Client: The target is a DJ-1/PfpI family protein from Streptomyces, possibly just one domain of it: MAQRTVLLILFDGVQSLDVTGPLEVFAGAELQAPGSYGIRTASLDGAPVRTSSGLTLAPDTSLAAAPAPHTLLVPRRPGAPGARPPP

The starting nanobody, numbered sequentially like the target, is: QVQLVETGGGLVQAGGSLRLSCAASGNIGRILLMGWYRQAPGKQRELVAAIFDNGMIFYADSVQGRFTISRDNAKNAVYLQMNSLTPEDTAVYFCNAAVSSGGSPGIYRMYWGQGTQVTVSS

Structure prediction before any mutation:
């Protein structure tokens, strides 16, 4: 059965809970049904990012090197409309 | 239920240019990003360029400086201007869009066109 790929995008200023929450959900799903989802993290250039709370997160890959995902997870970006629609 | 239709592919000599176009139609909710992937025979599909709804742009290192992505939000369209083409750019180019899946914030499903062939002869 083909694995559905999920790519979680990291960037400077990301809230760590917006990263770790989804990671725990997908890790739990993989334990229950191995091969169901492949979640990986990426930053734009592959470099580590600094969260808004001061953690440093190292991505699995860069955006360009990641296999084409089925689903893209994008944490809410400060001042950016991409995380959710503006009013 | 989003449909993506690519146009603009073809055969071109090395050093030449092509412009790819793609328009999204159907039940279009919020489109976070539109972009282009490509797949050469025997290779994995790779990201070429992406443009976000806020104007942020990404290019793969292999095309930086040669390709230009742009977006027309009113037409739900994305374009790829490809200059200084080399035979290594030969591939099927797929338009894609990341579209909101409904009430879950930050979750976007990727939709794909059928692809357009770009062939660069030496």
């Amino acid at each position: 059965m083909a694995q559905r790929t999920v790519l979680l995008i990291l960037f400077d200023g990301v809230q760590s809970l917006d990263v770790t929450g989804p990671l725990e959900v997908f890790a739990g799903a993989e334990l229950q049904a191995p091969g169901s989802y492949g979640i990986r993290t990426a930053s734009l250039d592959g470099a580590p990012v600094r969260t808004s709370s001061g953690l440093t997160l190292a991505p699995d890959t860069s955006l360009a090197a990641a296999p084409a995902p089925h689903t893209l997870l994008v944490p809410r970006r400060p001042g950016a409309p991409g995380a959710r629609p503006p009013p | 239920q989003v449909q993506l239709v690519e146009t603009g592919g073809g055969l071109v000599q090395a050093g030449g240019s092509l412009r790819l176009s793609c328009a999204a139609s159907g039940n279009i909710g919020r489109i976070l990003l539109m972009g282009w992937y490509r797949q050469a025979p025997g290779k994995q599909r790779e990201l070429v360029a992406a443009i976000f709804d806020n104007g942020m742009i990404f290019y793969a290192d292999s095309v930086q400086g040669r390709f230009t992505i742009s977006r027309d939000n009113a037409k739900n369209a994305v374009y790829l201007q490809m200059n200084s083409l080399t035979p290594e750019d030969t591939a099927v180019y797929f338009c894609n869009a990341a579209v909101s899946s409904g009430g879950s914030p930050g979750i976007y499903r990727m939709y794909w066109g059928q692809g357009t062939q770009v062939t660069v002869s030496s």

Consultant: Every structure and binding outcome here is a computed prediction, not a measurement.

Client: What does R30E, in the binder's CDR1, do to the interaction with the target?

Consultant: Nothing notable; the predicted interaction holds. Arg30 rests against the target's Arg84, whereas Glu30 only grazes the target's Arg77, and the pose shifts. Tolerance of a charge reversal suggests that the original contact contributes little. The starting design remains the running best.

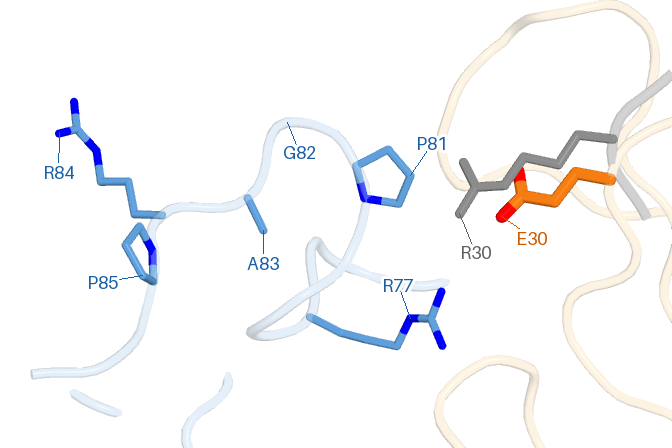
R30E near the target's Arg77 and Arg84, with the old side chain gray, the new one orange and target residues blue. In every panel, a dashed line is a polar contact in that particular model; the description keeps to bonds found in a majority of the models.

Client: Would a mutant with N54M and M56Y in CDR2 and M110H in CDR3 be preferred over the running best?

Consultant: No, the running best is predicted to bind far better. Its Asn54 brushes the target's Arg77 and Ala80, and Met56 lies against the target's Leu44. Met110 meets the target's Pro69, His70 and Leu72, with a backbone hydrogen bond to His70. The mutant has no reliable pose. Losing two flexible, greasy methionines may be costly, but no single replacement can be blamed.

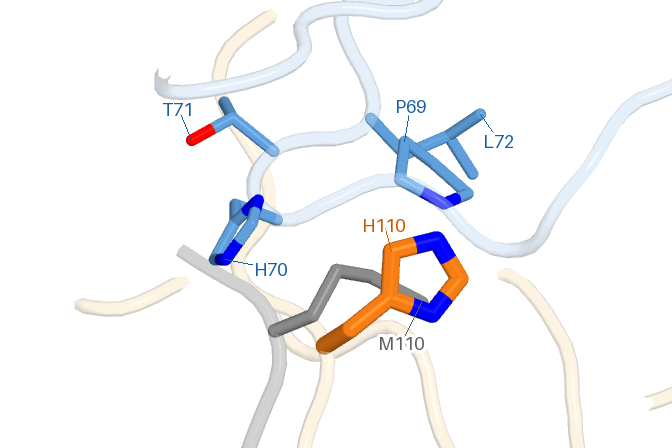
M110H beside the target's Pro69, His70, Thr71 and Leu72.

Client: Would F52Y, in CDR2, be a step backward?

Consultant: Yes, predicted binding worsens. Phe52 has no steady target contact at this stage, and the tyrosine mutant cannot be placed with confidence, so contacts do not explain the loss. Perhaps the added hydroxyl lands somewhere that suits only a nonpolar group.

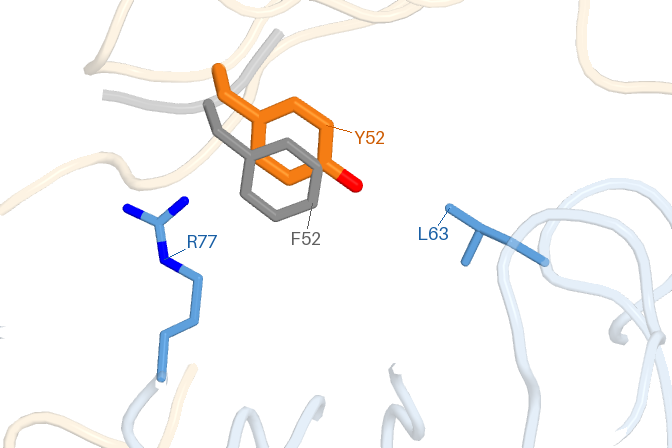
F52Y with the target's Leu63 and Arg77.

Client: Is R30Y together with N54D enhancing, neutral or detrimental for affinity?

Consultant: Neutral, by prediction. Tyr30 trades arginine's contact with the target's Arg84 for a light touch on Pro81. Asp54, like asparagine, only skims the target's Arg77, so its negative charge gains no firm partner. Both positions seem peripheral, and neither replacement is kept.

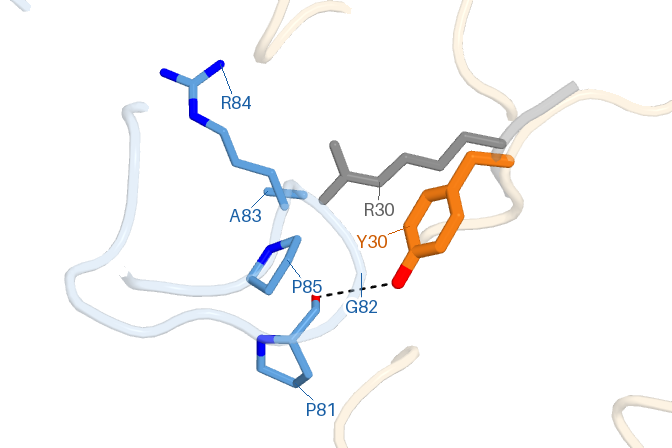
R30Y beside the target's stretch from Pro81 to Pro85.

Client: Does F58L, in CDR2, improve recognition of the target?

Consultant: Yes, predicted recognition improves. Phe58 sits against the target's Leu44 and Ala64, while Leu58 settles on the target's helical Leu63. A smaller aliphatic side chain may fit this hydrophobic patch more comfortably, even though the binder's Leu32 loses its contact with Val74 and its Leu47 loses Leu63. This mutant becomes the running best.

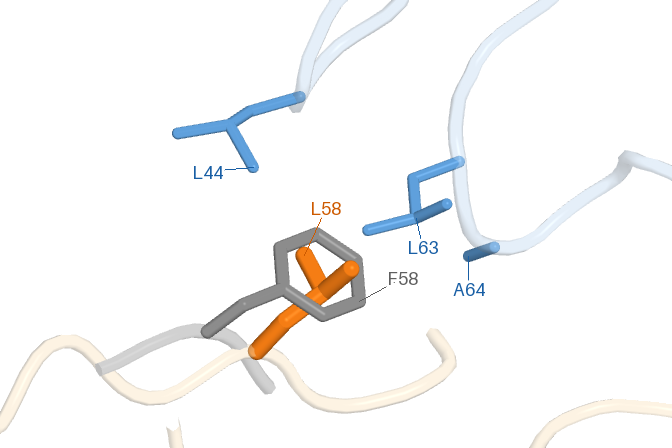
F58L with the target's Leu44, Leu63 and Ala64.

Client: What does Y108E, in CDR3, do to the interaction?

Consultant: It loosens the predicted interaction severely. Tyr108 forms a backbone hydrogen bond with the target's Leu72 and covers Val74, both in a strand. With glutamate, no dependable pose emerges. Glutamate has the same backbone groups, so the likely problem is exchanging a broad ring for a charge on a greasy surface.

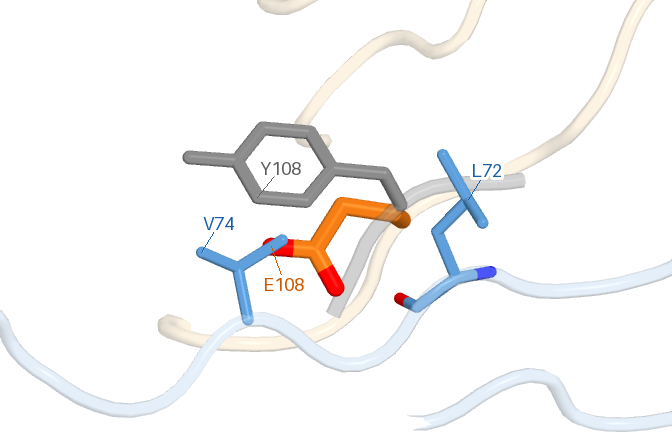
Y108E laid onto the earlier design's pose, by the target's Leu72 and Val74.

Client: Would L33M in CDR1 plus Y108D be preferred over the running best?

Consultant: No, the running best binds far better in the prediction, and the mutant's placement is uncertain. Leu33 only grazes the target's Leu72, whereas Tyr108 engages both Leu72 and Val74. Given the glutamate result, aspartate is the likelier culprit, though the methionine's effect is not separated out.

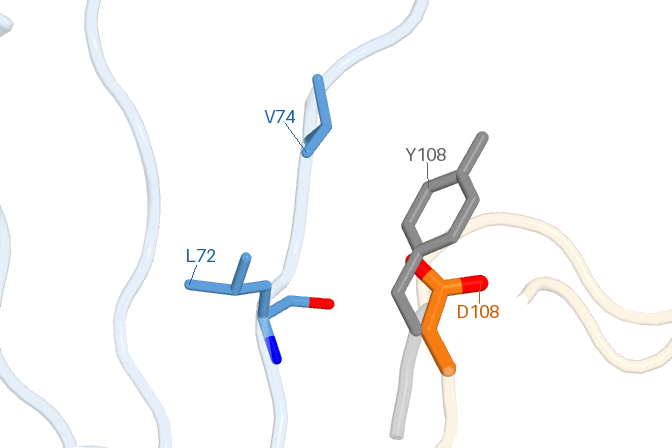
Y108D laid onto the earlier design's pose, by the target's Leu72 and Val74.

Client: Would R30Y with L58V be a step backward?

Consultant: No, it is a predicted step forward. Position 30 has no steady target contact before or after. Val58 keeps leucine's contact with the target's Leu63 and adds Leu44. The binder's Leu32 and Leu47 regain Val74 and Leu63, and its Asp53 forms a salt bridge with the target's Arg77. The compact valine may let the surfaces sit closer, although it is not tested alone. Both replacements enter the running best.

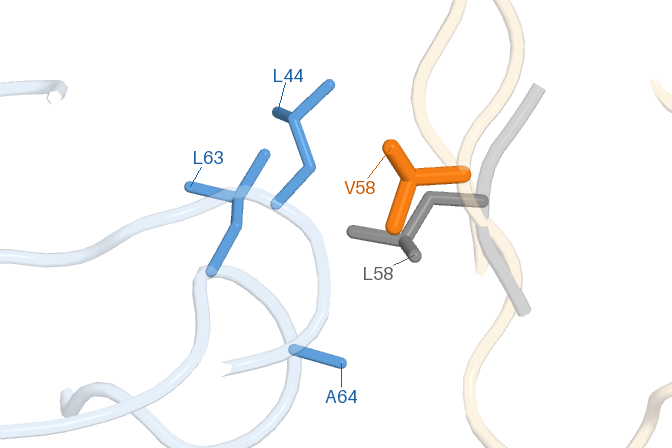
L58V with the target's Leu44, Leu63 and Ala64.

Client: How would you classify Y30W and F52E combined with A98K in CDR3: enhancing, neutral or detrimental?

Consultant: Strongly detrimental to predicted affinity, with no trustworthy pose. In the running best, Tyr30 has no steady contact, Ala98 brushes the target's Leu72, and Phe52 now presses on the target's Leu44 and Leu63. Two new charges beside leucines could be costly to bury, but the three effects cannot be separated.

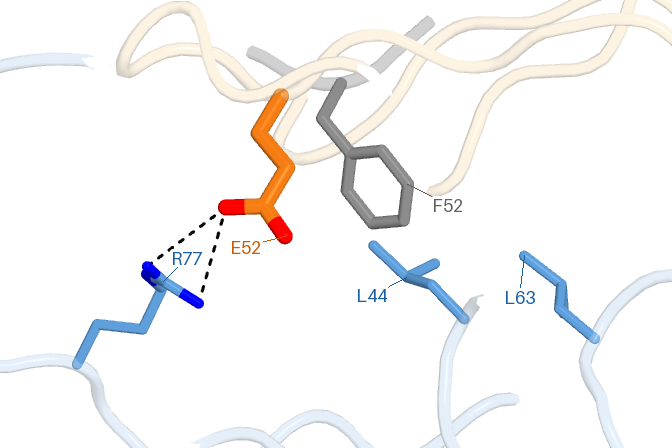
F52E with the target's Leu44, Leu63 and Arg77.

Client: Do G106F, R109P and M110Y, all in CDR3, improve recognition?

Consultant: Yes, recognition is predicted to improve. Phe106 keeps glycine's backbone hydrogen bond to the target's Val74 and adds packing against Pro75 and Arg76. Pro109 only skims the target's His70 and Thr71, where arginine leans on His70. Tyr110 retains the backbone bond to His70, and packs against Pro69 and Leu72 instead of Pro69 and His70. The binder's Leu32 and Val58 lose Val74 and Leu63. The rings may add useful buried surface, but credit belongs to the trio, which joins the running best.

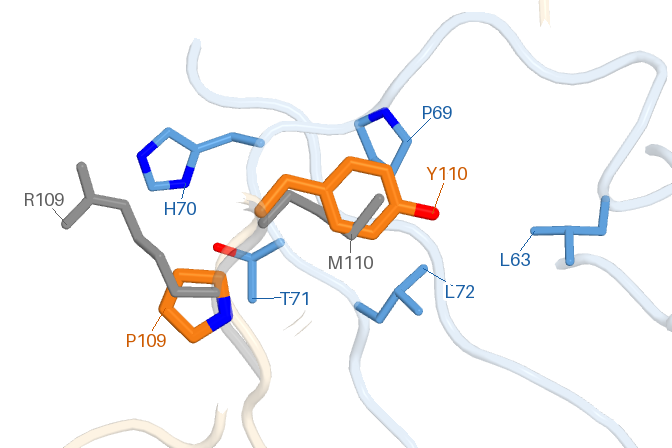
M110Y and R109P with the target's Leu63 and Pro69 through Leu72.

Client: What do I57T in CDR2 and S104N in CDR3 do to the interaction?

Consultant: Nothing notable; it holds in the prediction. Neither position touches the target steadily, before or after, which probably explains the tolerance. The binder's Val58 picks up the target's Ala64 without evident benefit, and the running best stands.

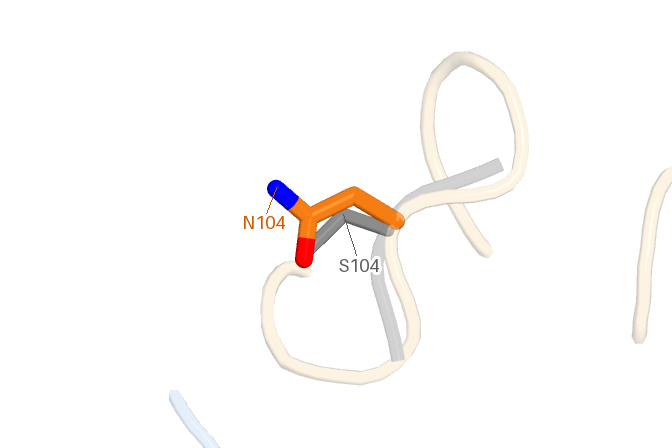
S104N, with no target residue close enough to be drawn.

Client: Would the Y108I and P109D mutant be preferred for engaging the target?

Consultant: No, the running best is expected to bind far better. Tyr108's contacts with the target's Leu72 and Val74, and Pro109's light touch on His70 and Thr71, give way to an unresolved pose. Isoleucine may not substitute for the ring despite being hydrophobic, though the neighboring aspartate could also be responsible.

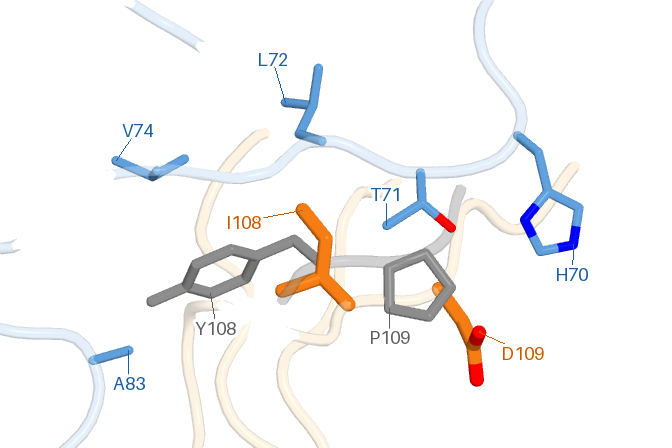
Y108I and P109D laid onto the earlier design's pose, near the target's His70, Thr71, Leu72 and Val74.

Client: Would S104R with P109V be a step backward?

Consultant: No, the prediction is more like standing still. Arg104, like serine, finds no steady partner. Val109 packs against the target's His70 more fully than proline, and the binder's Leu32 and Val58 recover Val74 and Leu63. Proline thus seems dispensable, but the extra contacts bring no clear gain and the mutant is set aside.

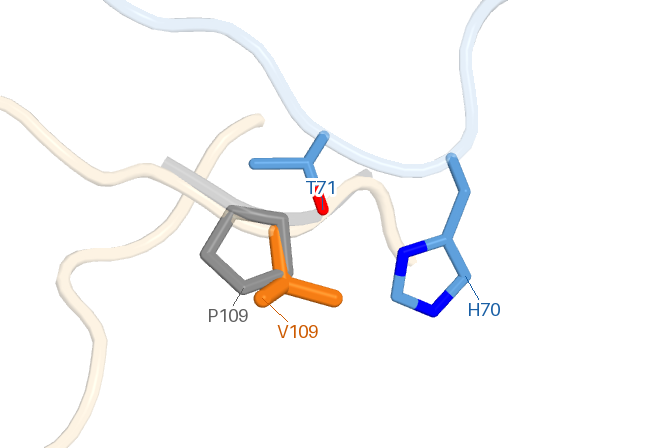
P109V beside the target's His70 and Thr71.

Client: Are I107N and Y110K, both in CDR3, enhancing, neutral or detrimental together?

Consultant: Heavily detrimental, as modelled. Asn107 still lies against the target's Leu73, as isoleucine does. Lys110 keeps Pro69 and the backbone bond to His70, but packs against His70 in place of Leu72. The binder's Leu32, Val58 and Ala98 even gain contacts. The likely lesson is that touching is not enough: polar side chains make poor partners for these leucines. Either replacement could drive the loss.

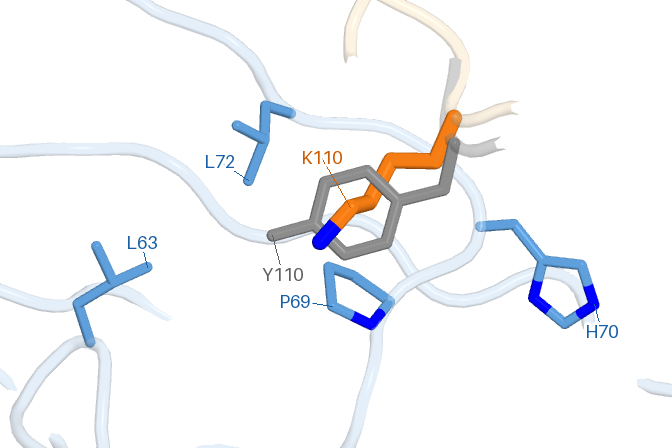
Y110K with the target's Leu63, Pro69, His70 and Leu72.

Client: Does L33H confer improved recognition?

Consultant: No, predicted recognition worsens. Leu33 lightly touches the target's Leu63 and Leu72, while His33 brushes only Leu72. Such faint contacts explain little, though a rigid, polar ring may fit awkwardly at the edge of this hydrophobic patch.

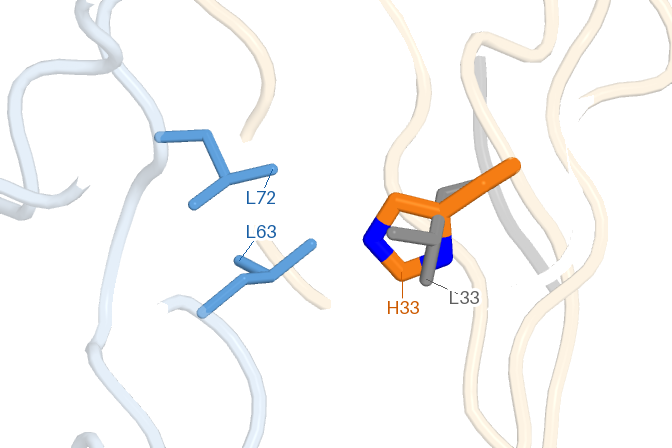
L33H with the target's Leu63 and Leu72.

Client: What do F106Y and Y108L do to the interaction?

Consultant: They loosen it, according to the prediction. Both backbone hydrogen bonds survive, and Leu108 still meets the target's Val74, but Tyr106 keeps only Arg76 of phenylalanine's packing partners, losing Pro75. Gains elsewhere, including a hydrogen bond from the binder's Tyr30 to the target's Arg77, do not compensate. The added hydroxyl at 106, the missing ring at 108, or both may be responsible.

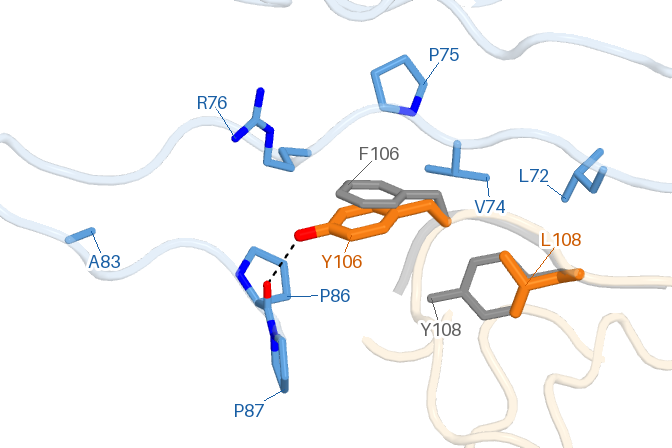
F106Y and Y108L with the target's Leu72, Val74, Pro75 and Arg76.

Client: Would L33Q with F106L be preferred over the running best?

Consultant: No; neither is predicted to bind better. Gln33 grazes the target's Leu72 and loses Leu63, much like histidine, so polarity alone probably does not explain histidine's penalty. Leu106 keeps the backbone bond and packs against the target's Val74, Pro75 and Arg76. The binder's Ile107 loses Leu73, while its Leu32, Val58 and Ala98 gain contacts. Position 106 apparently need not be aromatic.

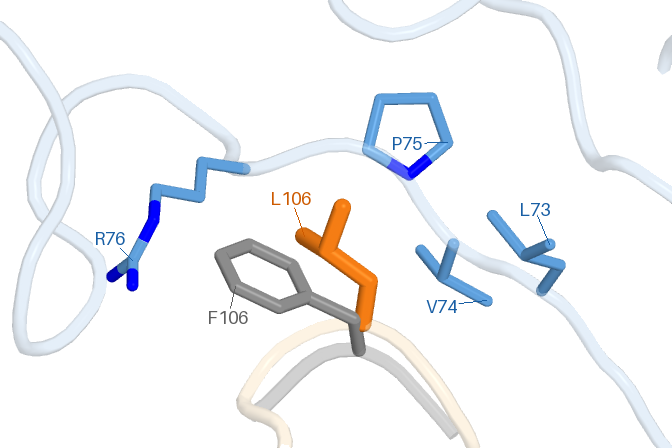
F106L beside the target's Leu73, Val74, Pro75 and Arg76.

Client: Would Y59F in CDR2, with F106I and Y108F, be a step backward?

Consultant: No, predicted binding stays about level, so the running best is unchanged. Phe59 skims the target's Ala64, as tyrosine does. Ile106 keeps the backbone bond and Pro75, exchanging Arg76 for packing on Val74. Phe108 reproduces tyrosine's contacts with the target's Leu72 and Val74, suggesting that the ring matters more than the hydroxyl.

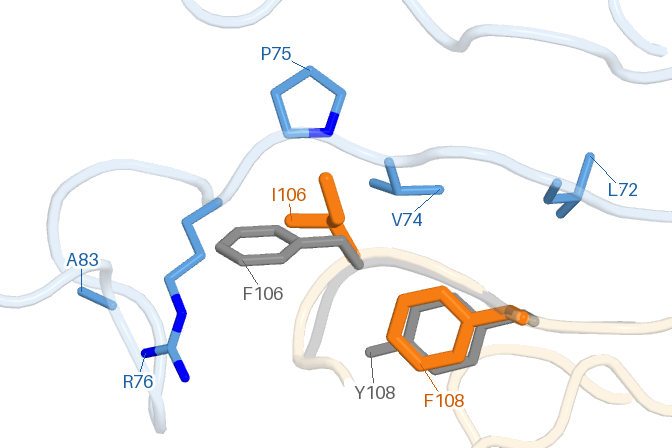
F106I and Y108F with the target's Leu72, Val74, Pro75 and Arg76.

Client: How would you classify D53G in CDR2 with G103K and Y108K in CDR3?

Consultant: Sharply detrimental to computed affinity, leaving no convincing pose. In the running best, Asp53 and Gly103 only brush the target's Arg77 and Arg84 respectively, while Tyr108 holds Leu72 and Val74. Lysine at 108 fits the earlier pattern with charges there, although the other replacements may contribute.

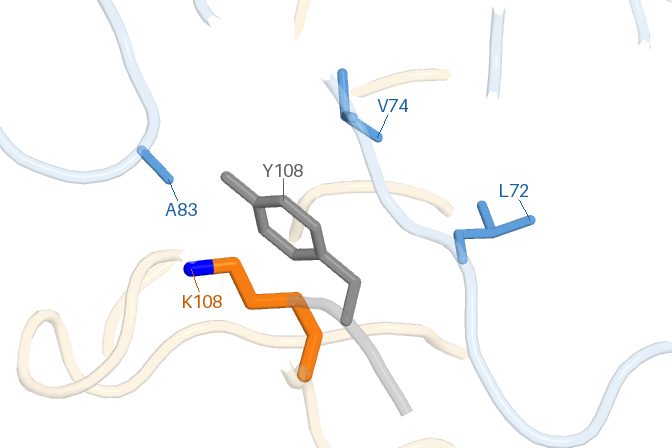
Y108K laid onto the earlier design's pose, near the target's Leu72, Val74 and Ala83.

Client: Which design comes out best overall?

Consultant: The one carrying R30Y, F58V, G106F, R109P and M110Y. It is predicted to bind far better than the start, with moderate confidence in its interface: QVQLVETGGGLVQAGGSLRLSCAASGNIGYILLMGWYRQAPGKQRELVAAIFDNGMIVYADSVQGRFTISRDNAKNAVYLQMNSLTPEDTAVYFCNAAVSSGGSPFIYPYYWGQGTQVTVSS

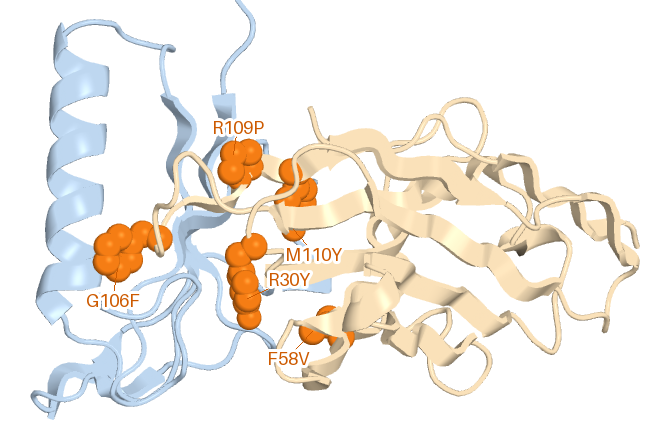
The final complex, with the target pale blue, the binder pale orange and side chains that differ from the start as orange spheres.

Client: What does this target want from a binder?

Consultant: The predictions favor a CDR3 running alongside the target's strand, with binder positions 106, 108 and 110 making backbone hydrogen bonds to Val74, Leu72 and His70. They favor an aromatic ring at 108, a nonpolar side chain such as phenylalanine, leucine or isoleucine at 106, and hydrophobic bulk at 107 and 110, here isoleucine and tyrosine.

On the target's Leu44 and Leu63 patch, they favor the binder's Phe52 and Met56, with a small aliphatic residue nearby at 58. The framework adds Leu47 against the target's Ala64, and Tyr37 and Trp112 against Ala68, though none of these is varied. Binder positions 30, 57 and 104 appear tolerant.

They disfavor charge at 108, tyrosine at 52 and histidine at 33. Less certainly, since these replacements come in combinations, they disfavor charge at 52, aliphatic residues at 108, and asparagine, lysine or histidine in place of the hydrophobic residues at 107 and 110.